Side-chain preferences of a minibinder against a YmaF family protein

A leucine projecting from one strand marked the binding site on the target, a YmaF family protein from a Clostridiaceae bacterium. Variants of an 86-residue minibinder were compared at this site. All structures were predicted, and every outcome was computed from those models rather than measured.

Target sequence: MHSHYYLGKTTIDDGHWHNYEGMTSCDPSDPHHTHHMDGKTSLDDGHVHDYHNQTGPAIYIGGKHYHMYCAITKAADGHVHKYEDSTDMYHDEYFKKCPPCNAQCK

Starting binder: SGRYEFLLNVDPEKTLNWIYTKAVQKFRKSEEAAEEFVKEVAEDFGEEKIEELIEIAKEVIEEVGDEEAKKILEIMLKEFEEKLNQ

Backbone model:
Amino acid sequence: MHSHYYLGKTTIDDGHWHNYEGMTSCDPSDPHHTHHMDGKTSLDDGHVHDYHNQTGPAIYIGGKHYHMYCAITKAADGHVHKYEDSTDMYHDEYFKKCPPCNAQCK
Amino acid sequence: SGRYEFLLNVDPEKTLNWIYTKAVQKFRKSEEAAEEFVKEVAEDFGEEKIEELIEIAKEVIEEVGDEEAKKILEIMLKEFEEKLNQ
């Protein structure tokens, strides 16, 4: 079980963009697995957008992997934004004392 | 520019991991593509952010066993240190 951090910017629509950041769902590391992303964008221009999407399948490089995603936010304030980017690579051993999907960690 | 300014308020470890992941993707095209990307990102950061990233990258590079990871972290360190010397 593992998840990925993600961080990015939406498209510019209605004269602004939003940032978004979060952790994907926890899923097994099957060769072509995907994750779900769920969250809210940054508050910009007086509003946020909810977003919910499934990532593409794992893309492997050197025994590590990441996922691409391409989706559209829920509507807010009469518009939507598109977001398209990648998750980070799974690097708990480099940057993290306690992996997010390990039930034995605090 | 300002394309990467959204990273300024992000935790330094998450920032480093973000840059690393994109640099890996660029490196699949060429070493020069990865160098160009890291230089572009670094141009949007101030000295304090760059110093934080260098500190973490130096710690990580000593602990990694993967040569590809080590090579990409060395590219990142080179470009960050060049930014400080501007």

The binder's N-terminal loop lay against target Leu7 to Lys9, while helix 1 spanned Tyr5, Tyr66 and the stretch from Asp85 to Phe95. Each mutant was made from the current lead, initially this design.

F6I left predicted affinity about the same. The loop phenylalanine had covered target Leu7, Gly8 and Lys9, whereas isoleucine touched Leu7 and Asn19. Binder Arg3 lost its backbone hydrogen bond to target Lys9, perhaps offset by a new salt bridge from binder Asp66 to target Lys64.

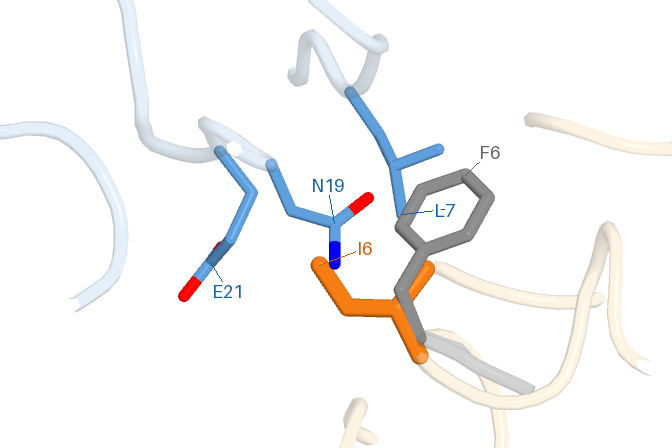
F6I near target Leu7, Asn19 and Glu21 (blue), with the old side chain gray, the new one orange and the old binder laid onto the new pose. Only one of the repeated predictions is pictured each time, with dashes for its possible hydrogen bonds; the text goes by what most predictions agree on, which may be fewer bonds.

With E13V, the modelled hold was neither tighter nor looser. The helix 1 glutamate had only grazed target Phe95, and valine rested on Tyr94 without evident benefit.

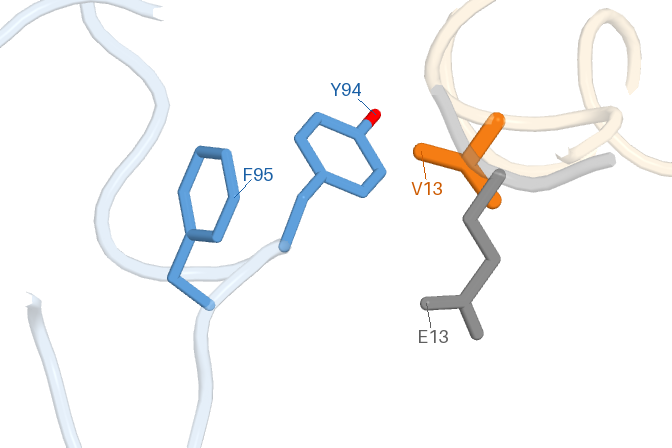
E13V beside target Tyr94 and Phe95.

Together, F6Y, V24L, K29Q and V64T seemed inconsequential for predicted binding. Binder Tyr6 exchanged target Gly8 for Asn19, and binder Leu24 kept target Ile61 but lost Met89. Position 29 made no steady contact, while threonine at 64 met target Tyr94 as valine had.

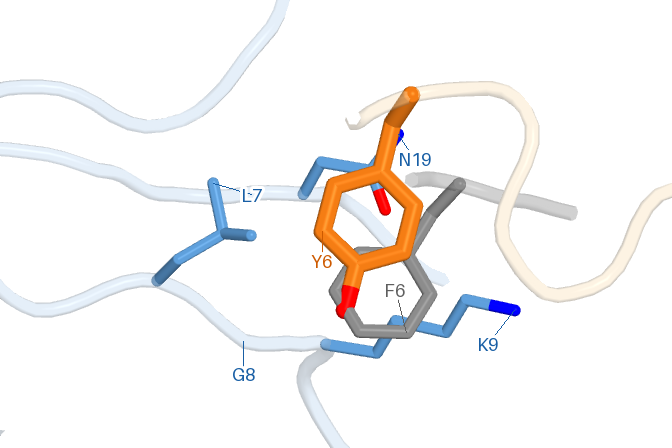
F6Y beside target Leu7, Gly8, Lys9 and Asn19.

A57T was computed to be neutral. Neither side chain at this helix 3 position steadily contacted the target, and the starting design remained the current lead.

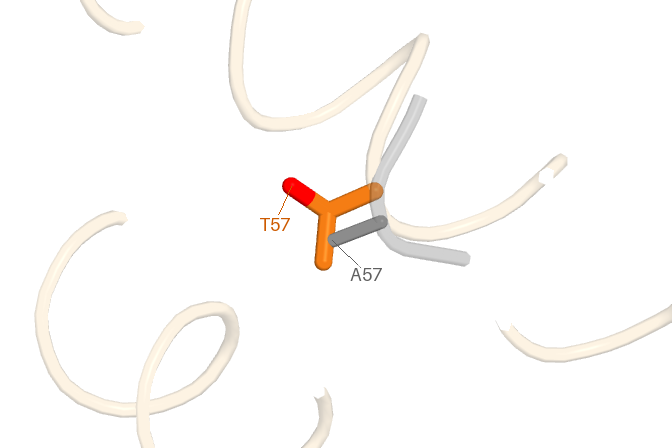
A57T, with no target residue close enough to draw.

The mutant carrying F6M, N17F, T21F and R28I was predicted to be a severely compromised binder. It removed the helix 1 side chains that had hydrogen-bonded to target Asp88, the Met89 backbone and Tyr66. Hydrophobic replacements could not supply those bonds, a plausible cause, although no reliable pose emerged and no single mutation could be blamed.

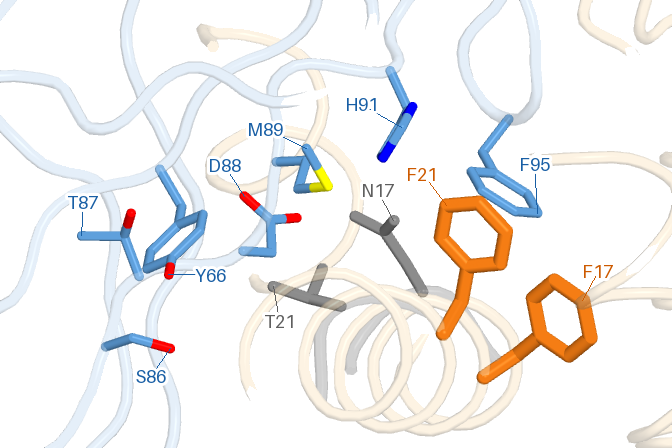
N17F and T21F laid onto the earlier pose, near target Tyr66, Asp88, Met89 and Phe95.

K14E sharply worsened predicted affinity. The helix 1 lysine had lain against target Tyr5 and formed a salt bridge with target Glu21. The mutant could not be placed with confidence, but the charge reversal probably turned attraction into repulsion.

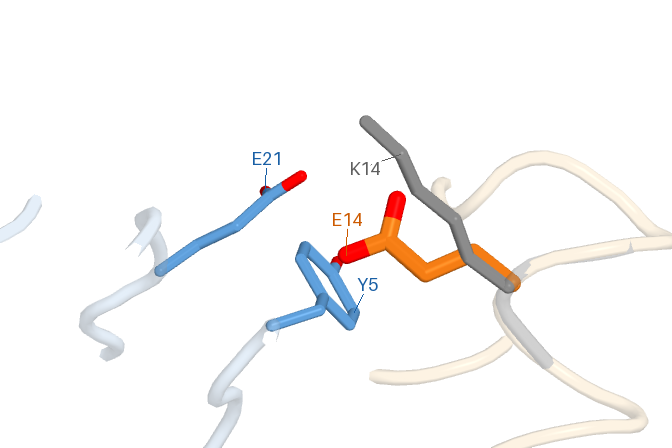
K14E laid onto the earlier pose, near target Tyr5 and Glu21.

With F6Y, T21M, V60Y and E68V, the modelled hold was far looser and the pose uncertain. Binder Thr21 had sat against target Asp88 and hydrogen-bonded to the Met89 backbone, which the longer methionine had no hydroxyl to do. Enlarging binder Val60 beside target Tyr94 may also have contributed.

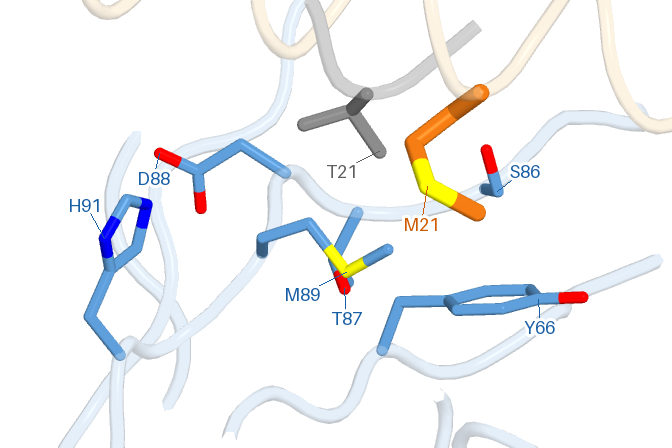
T21M near target Tyr66, Ser86, Asp88 and Met89.

Q25E appeared strongly unfavorable to predicted binding. The helix 1 glutamine had leaned on target Tyr66 and hydrogen-bonded to Ser86, whereas the mutant gave no dependable pose. Since glutamate is nearly the same shape, its negative charge, close to an already acidic stretch of the target, was the likely problem.

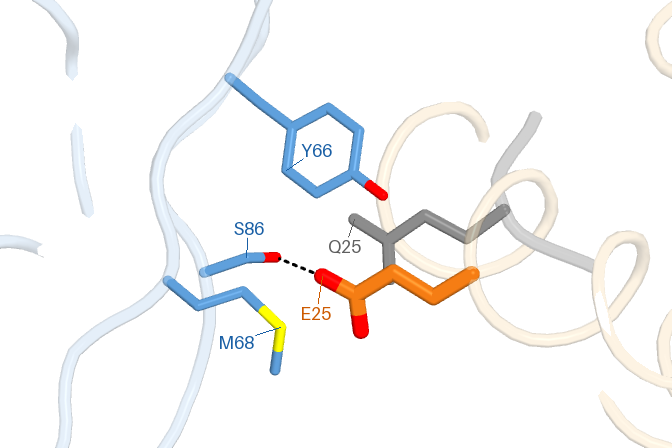
Q25E near target Tyr66, Met68 and Ser86.

I56V was a computed gain and became the current lead. Neither residue at this helix 3 position steadily touched the target, so the contacts did not explain the improvement.

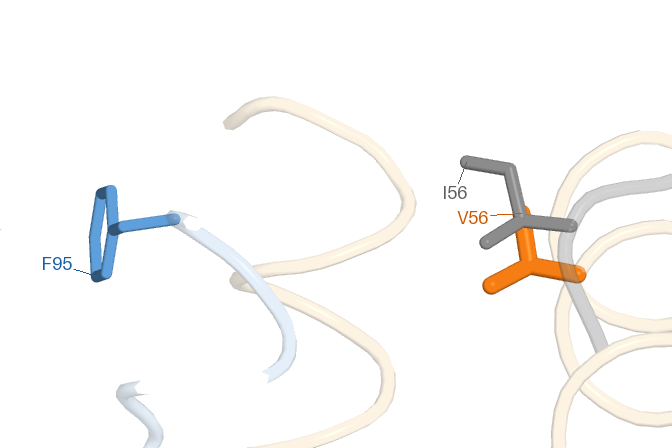
I56V with target Phe95.

Y20L was modelled as an improved binder and was carried forward with I56V. Like the tyrosine in the preceding lead, leucine rested on target Met89, and binder Glu68 now reached target Ile61. The smaller side chain may have let the helices settle differently.

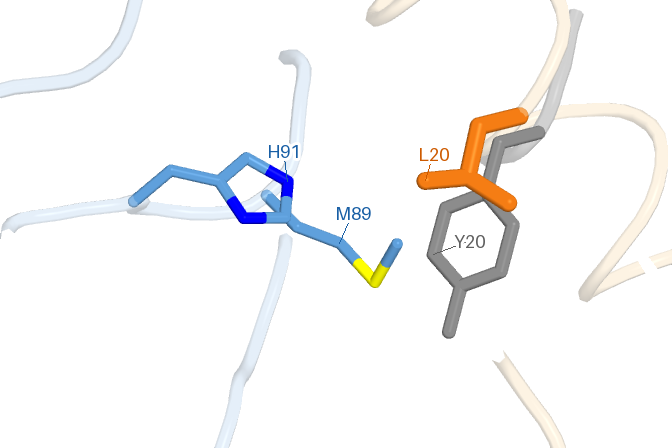
Y20L beside target Met89 and His91.

F6Y, N9G, W18H and L20F greatly worsened predicted affinity. Binder Trp18 had both covered target Leu7 and hydrogen-bonded to its backbone. Histidine kept the packing but bonded to target Asp88 instead, and binder Lys22 lost its bond to the target Ser86 backbone. Position 20 still touched target Met89, so the lost backbone bonds were a plausible, though unisolated, cause.

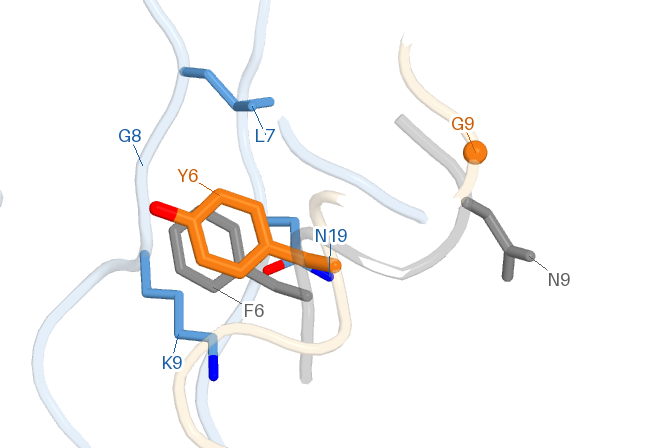
F6Y and N9G near target Leu7, Gly8, Lys9 and Asn19.

With E13K, N17D, Q25Y and V60F, the modelled hold was much looser, and no trustworthy pose was found. Binder Asn17 had adjoined target Asp88, so aspartate there may have been repelled. The new rings at 25 and 60 might also have crowded target Tyr66 and Tyr94.

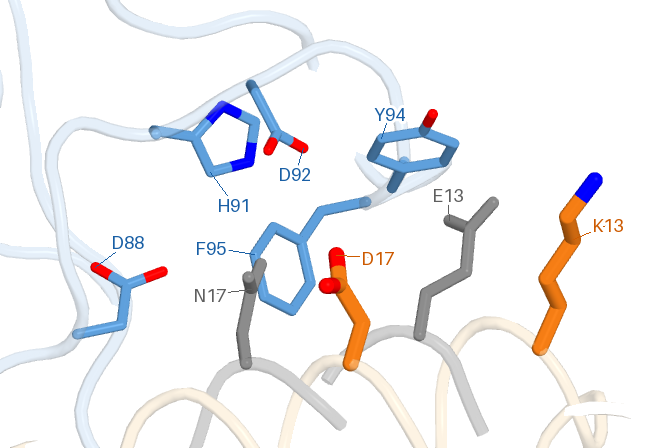
N17D and E13K near target Asp88, Asp92, Tyr94 and Phe95.

The combination of F6Q, E13F, K14Y and D66L seemed highly unfavorable to predicted binding. Its new contacts could not be established, but tyrosine at 14 could not replace the salt bridge to target Glu21. This was consistent with K14E, although the other mutations may have shared responsibility.

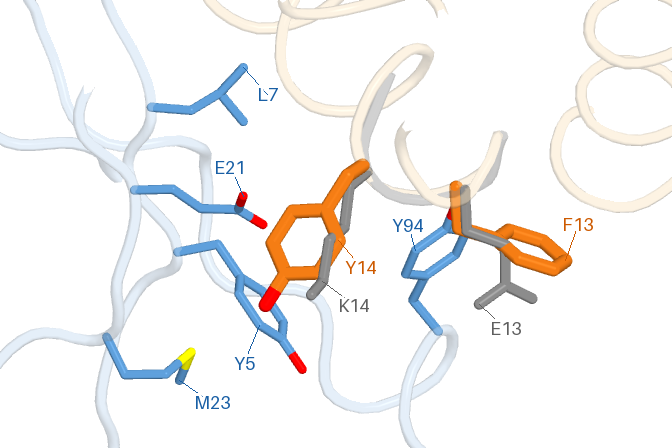
K14Y and E13F laid onto the earlier pose, near target Tyr5, Glu21 and Tyr94.

W18I was a computed loss. Isoleucine touched target Tyr5 and Asp88 in place of Leu7 and had no ring NH to donate to the Leu7 backbone. Binder Lys22 also lost its hydrogen bonds to target Ser86, suggesting that the tryptophan helped position the next helical turn.

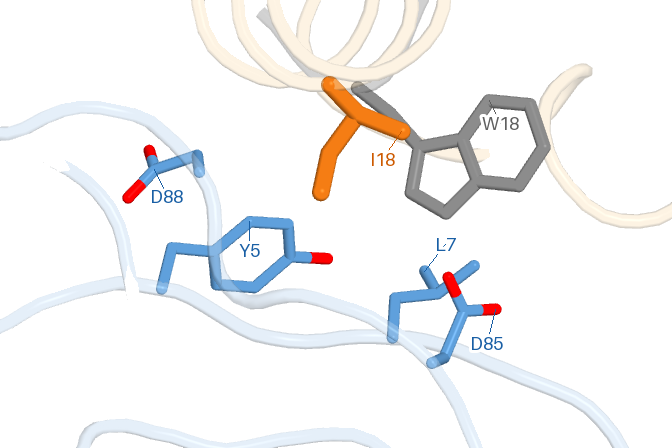
W18I among target Tyr5, Leu7, Asp85 and Asp88.

The mutant with F6Y, E47K, E52K and E63K was predicted to be a compromised binder. Tyrosine preserved the phenylalanine's contacts, and the helix 3 lysines at most brushed the target. Binder Glu68 left target Ile61, but the contacts otherwise offered little explanation.

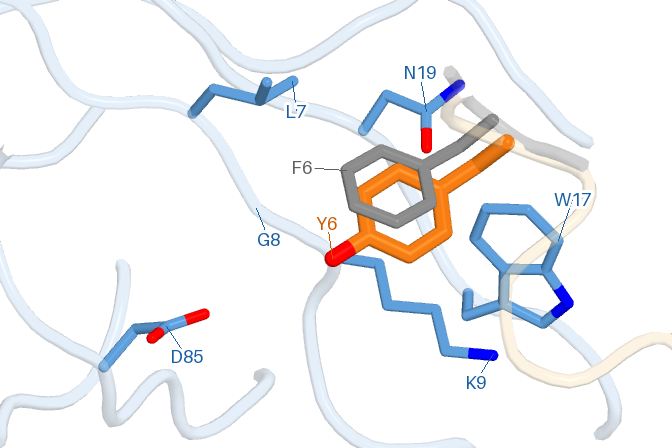
F6Y near target Leu7, Gly8, Lys9 and Asn19.

K14V, L20S, V24M and E68F lowered predicted affinity steeply. Valine at 14 still touched target Tyr5 but could not pair with Glu21, again implicating the lysine's charge. Serine at 20 also lost target Met89, which methionine at 24 now contacted in place of Ile61, so the cause may have been shared.

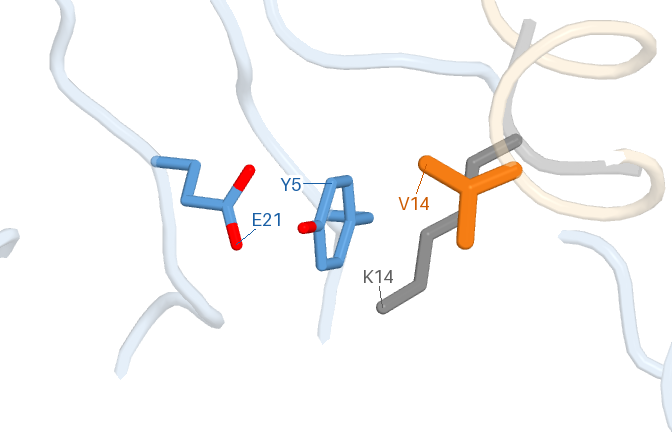
K14V beside target Tyr5 and Glu21.

With R3E, L20Y, Q25I and V64I, the modelled hold was far tighter, and this mutant became the current lead. The pose shifted, and the restored binder Tyr20 hydrogen-bonded to target Lys64 and Asp92 while resting on Phe95. Given the earlier gain from Y20L, tyrosine's value apparently depended on its surroundings. Binder Ile25 kept target Tyr66 without the Ser86 bond, Ile64 reached target Tyr94, and Asp66 formed a salt bridge with target Lys64. Position 3 retained its backbone bond to target Lys9. No mutation could be credited alone.

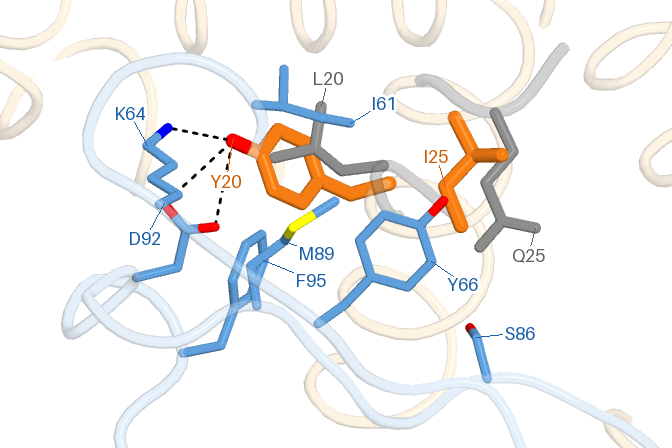
L20Y and Q25I near target Lys64, Tyr66, Asp92 and Phe95.

K22R, I25Q, R28A and V60I appeared very unfavorable to predicted binding. Arginine at 22 kept the salt bridge with target Asp85 but lost the bond to the Ser86 side chain, which glutamine at 25 now engaged. Alanine at 28 fell short of target Ile61, position 60 lost target Tyr94, and binder Tyr20 lost its bond to target Lys64. These losses may have added up.

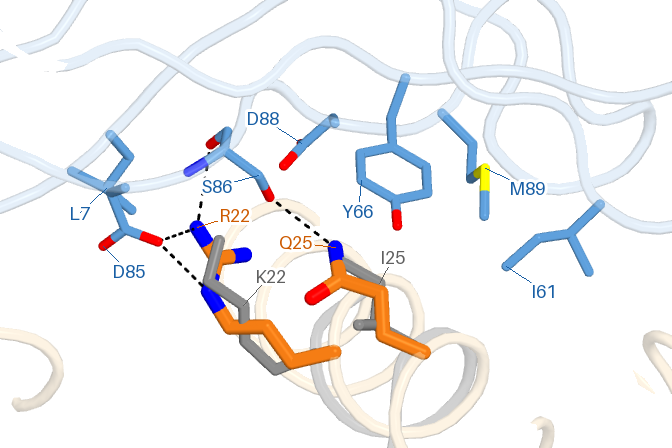
K22R and I25Q near target Tyr66, Asp85 and Ser86.

The best design overall carried R3E, Q25I, I56V and V64I, with tyrosine restored at 20, and was predicted to bind far better than the start through a confidently modelled interface.

Final binder: SGEYEFLLNVDPEKTLNWIYTKAVIKFRKSEEAAEEFVKEVAEDFGEEKIEELIEVAKEVIEEIGDEEAKKILEIMLKEFEEKLNQ

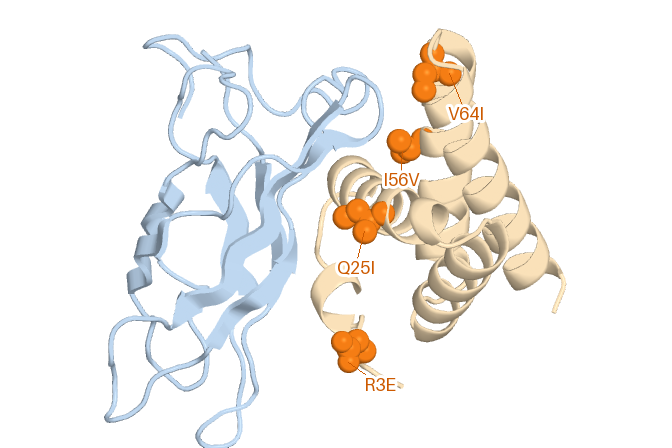
The final complex, with the target pale blue, the binder pale orange and side chains differing from the start as orange spheres.

The predictions favored an interface carried by binder helix 1. Single mutations supported lysine at 14, opposite target Glu21, and tryptophan at 18, bonded to the target Leu7 backbone. Combined mutations gave less direct support to small, neutral polar residues at 17 and 21 near target Asp88, lysine at 22 for target Asp85 and Ser86, and a long side chain at 28 to reach target Ile61. The best combination placed isoleucine at 25 on target Tyr66, tyrosine at 20 between target Lys64 and Asp92, and aliphatic residues at 60 and 64 against target Tyr94, while position 6 had tolerated isoleucine. The predictions disfavored negative charge at 14 or 25, removal of the tryptophan and, less certainly, aspartate at 17 or bulky hydrophobic residues at 17 and 21.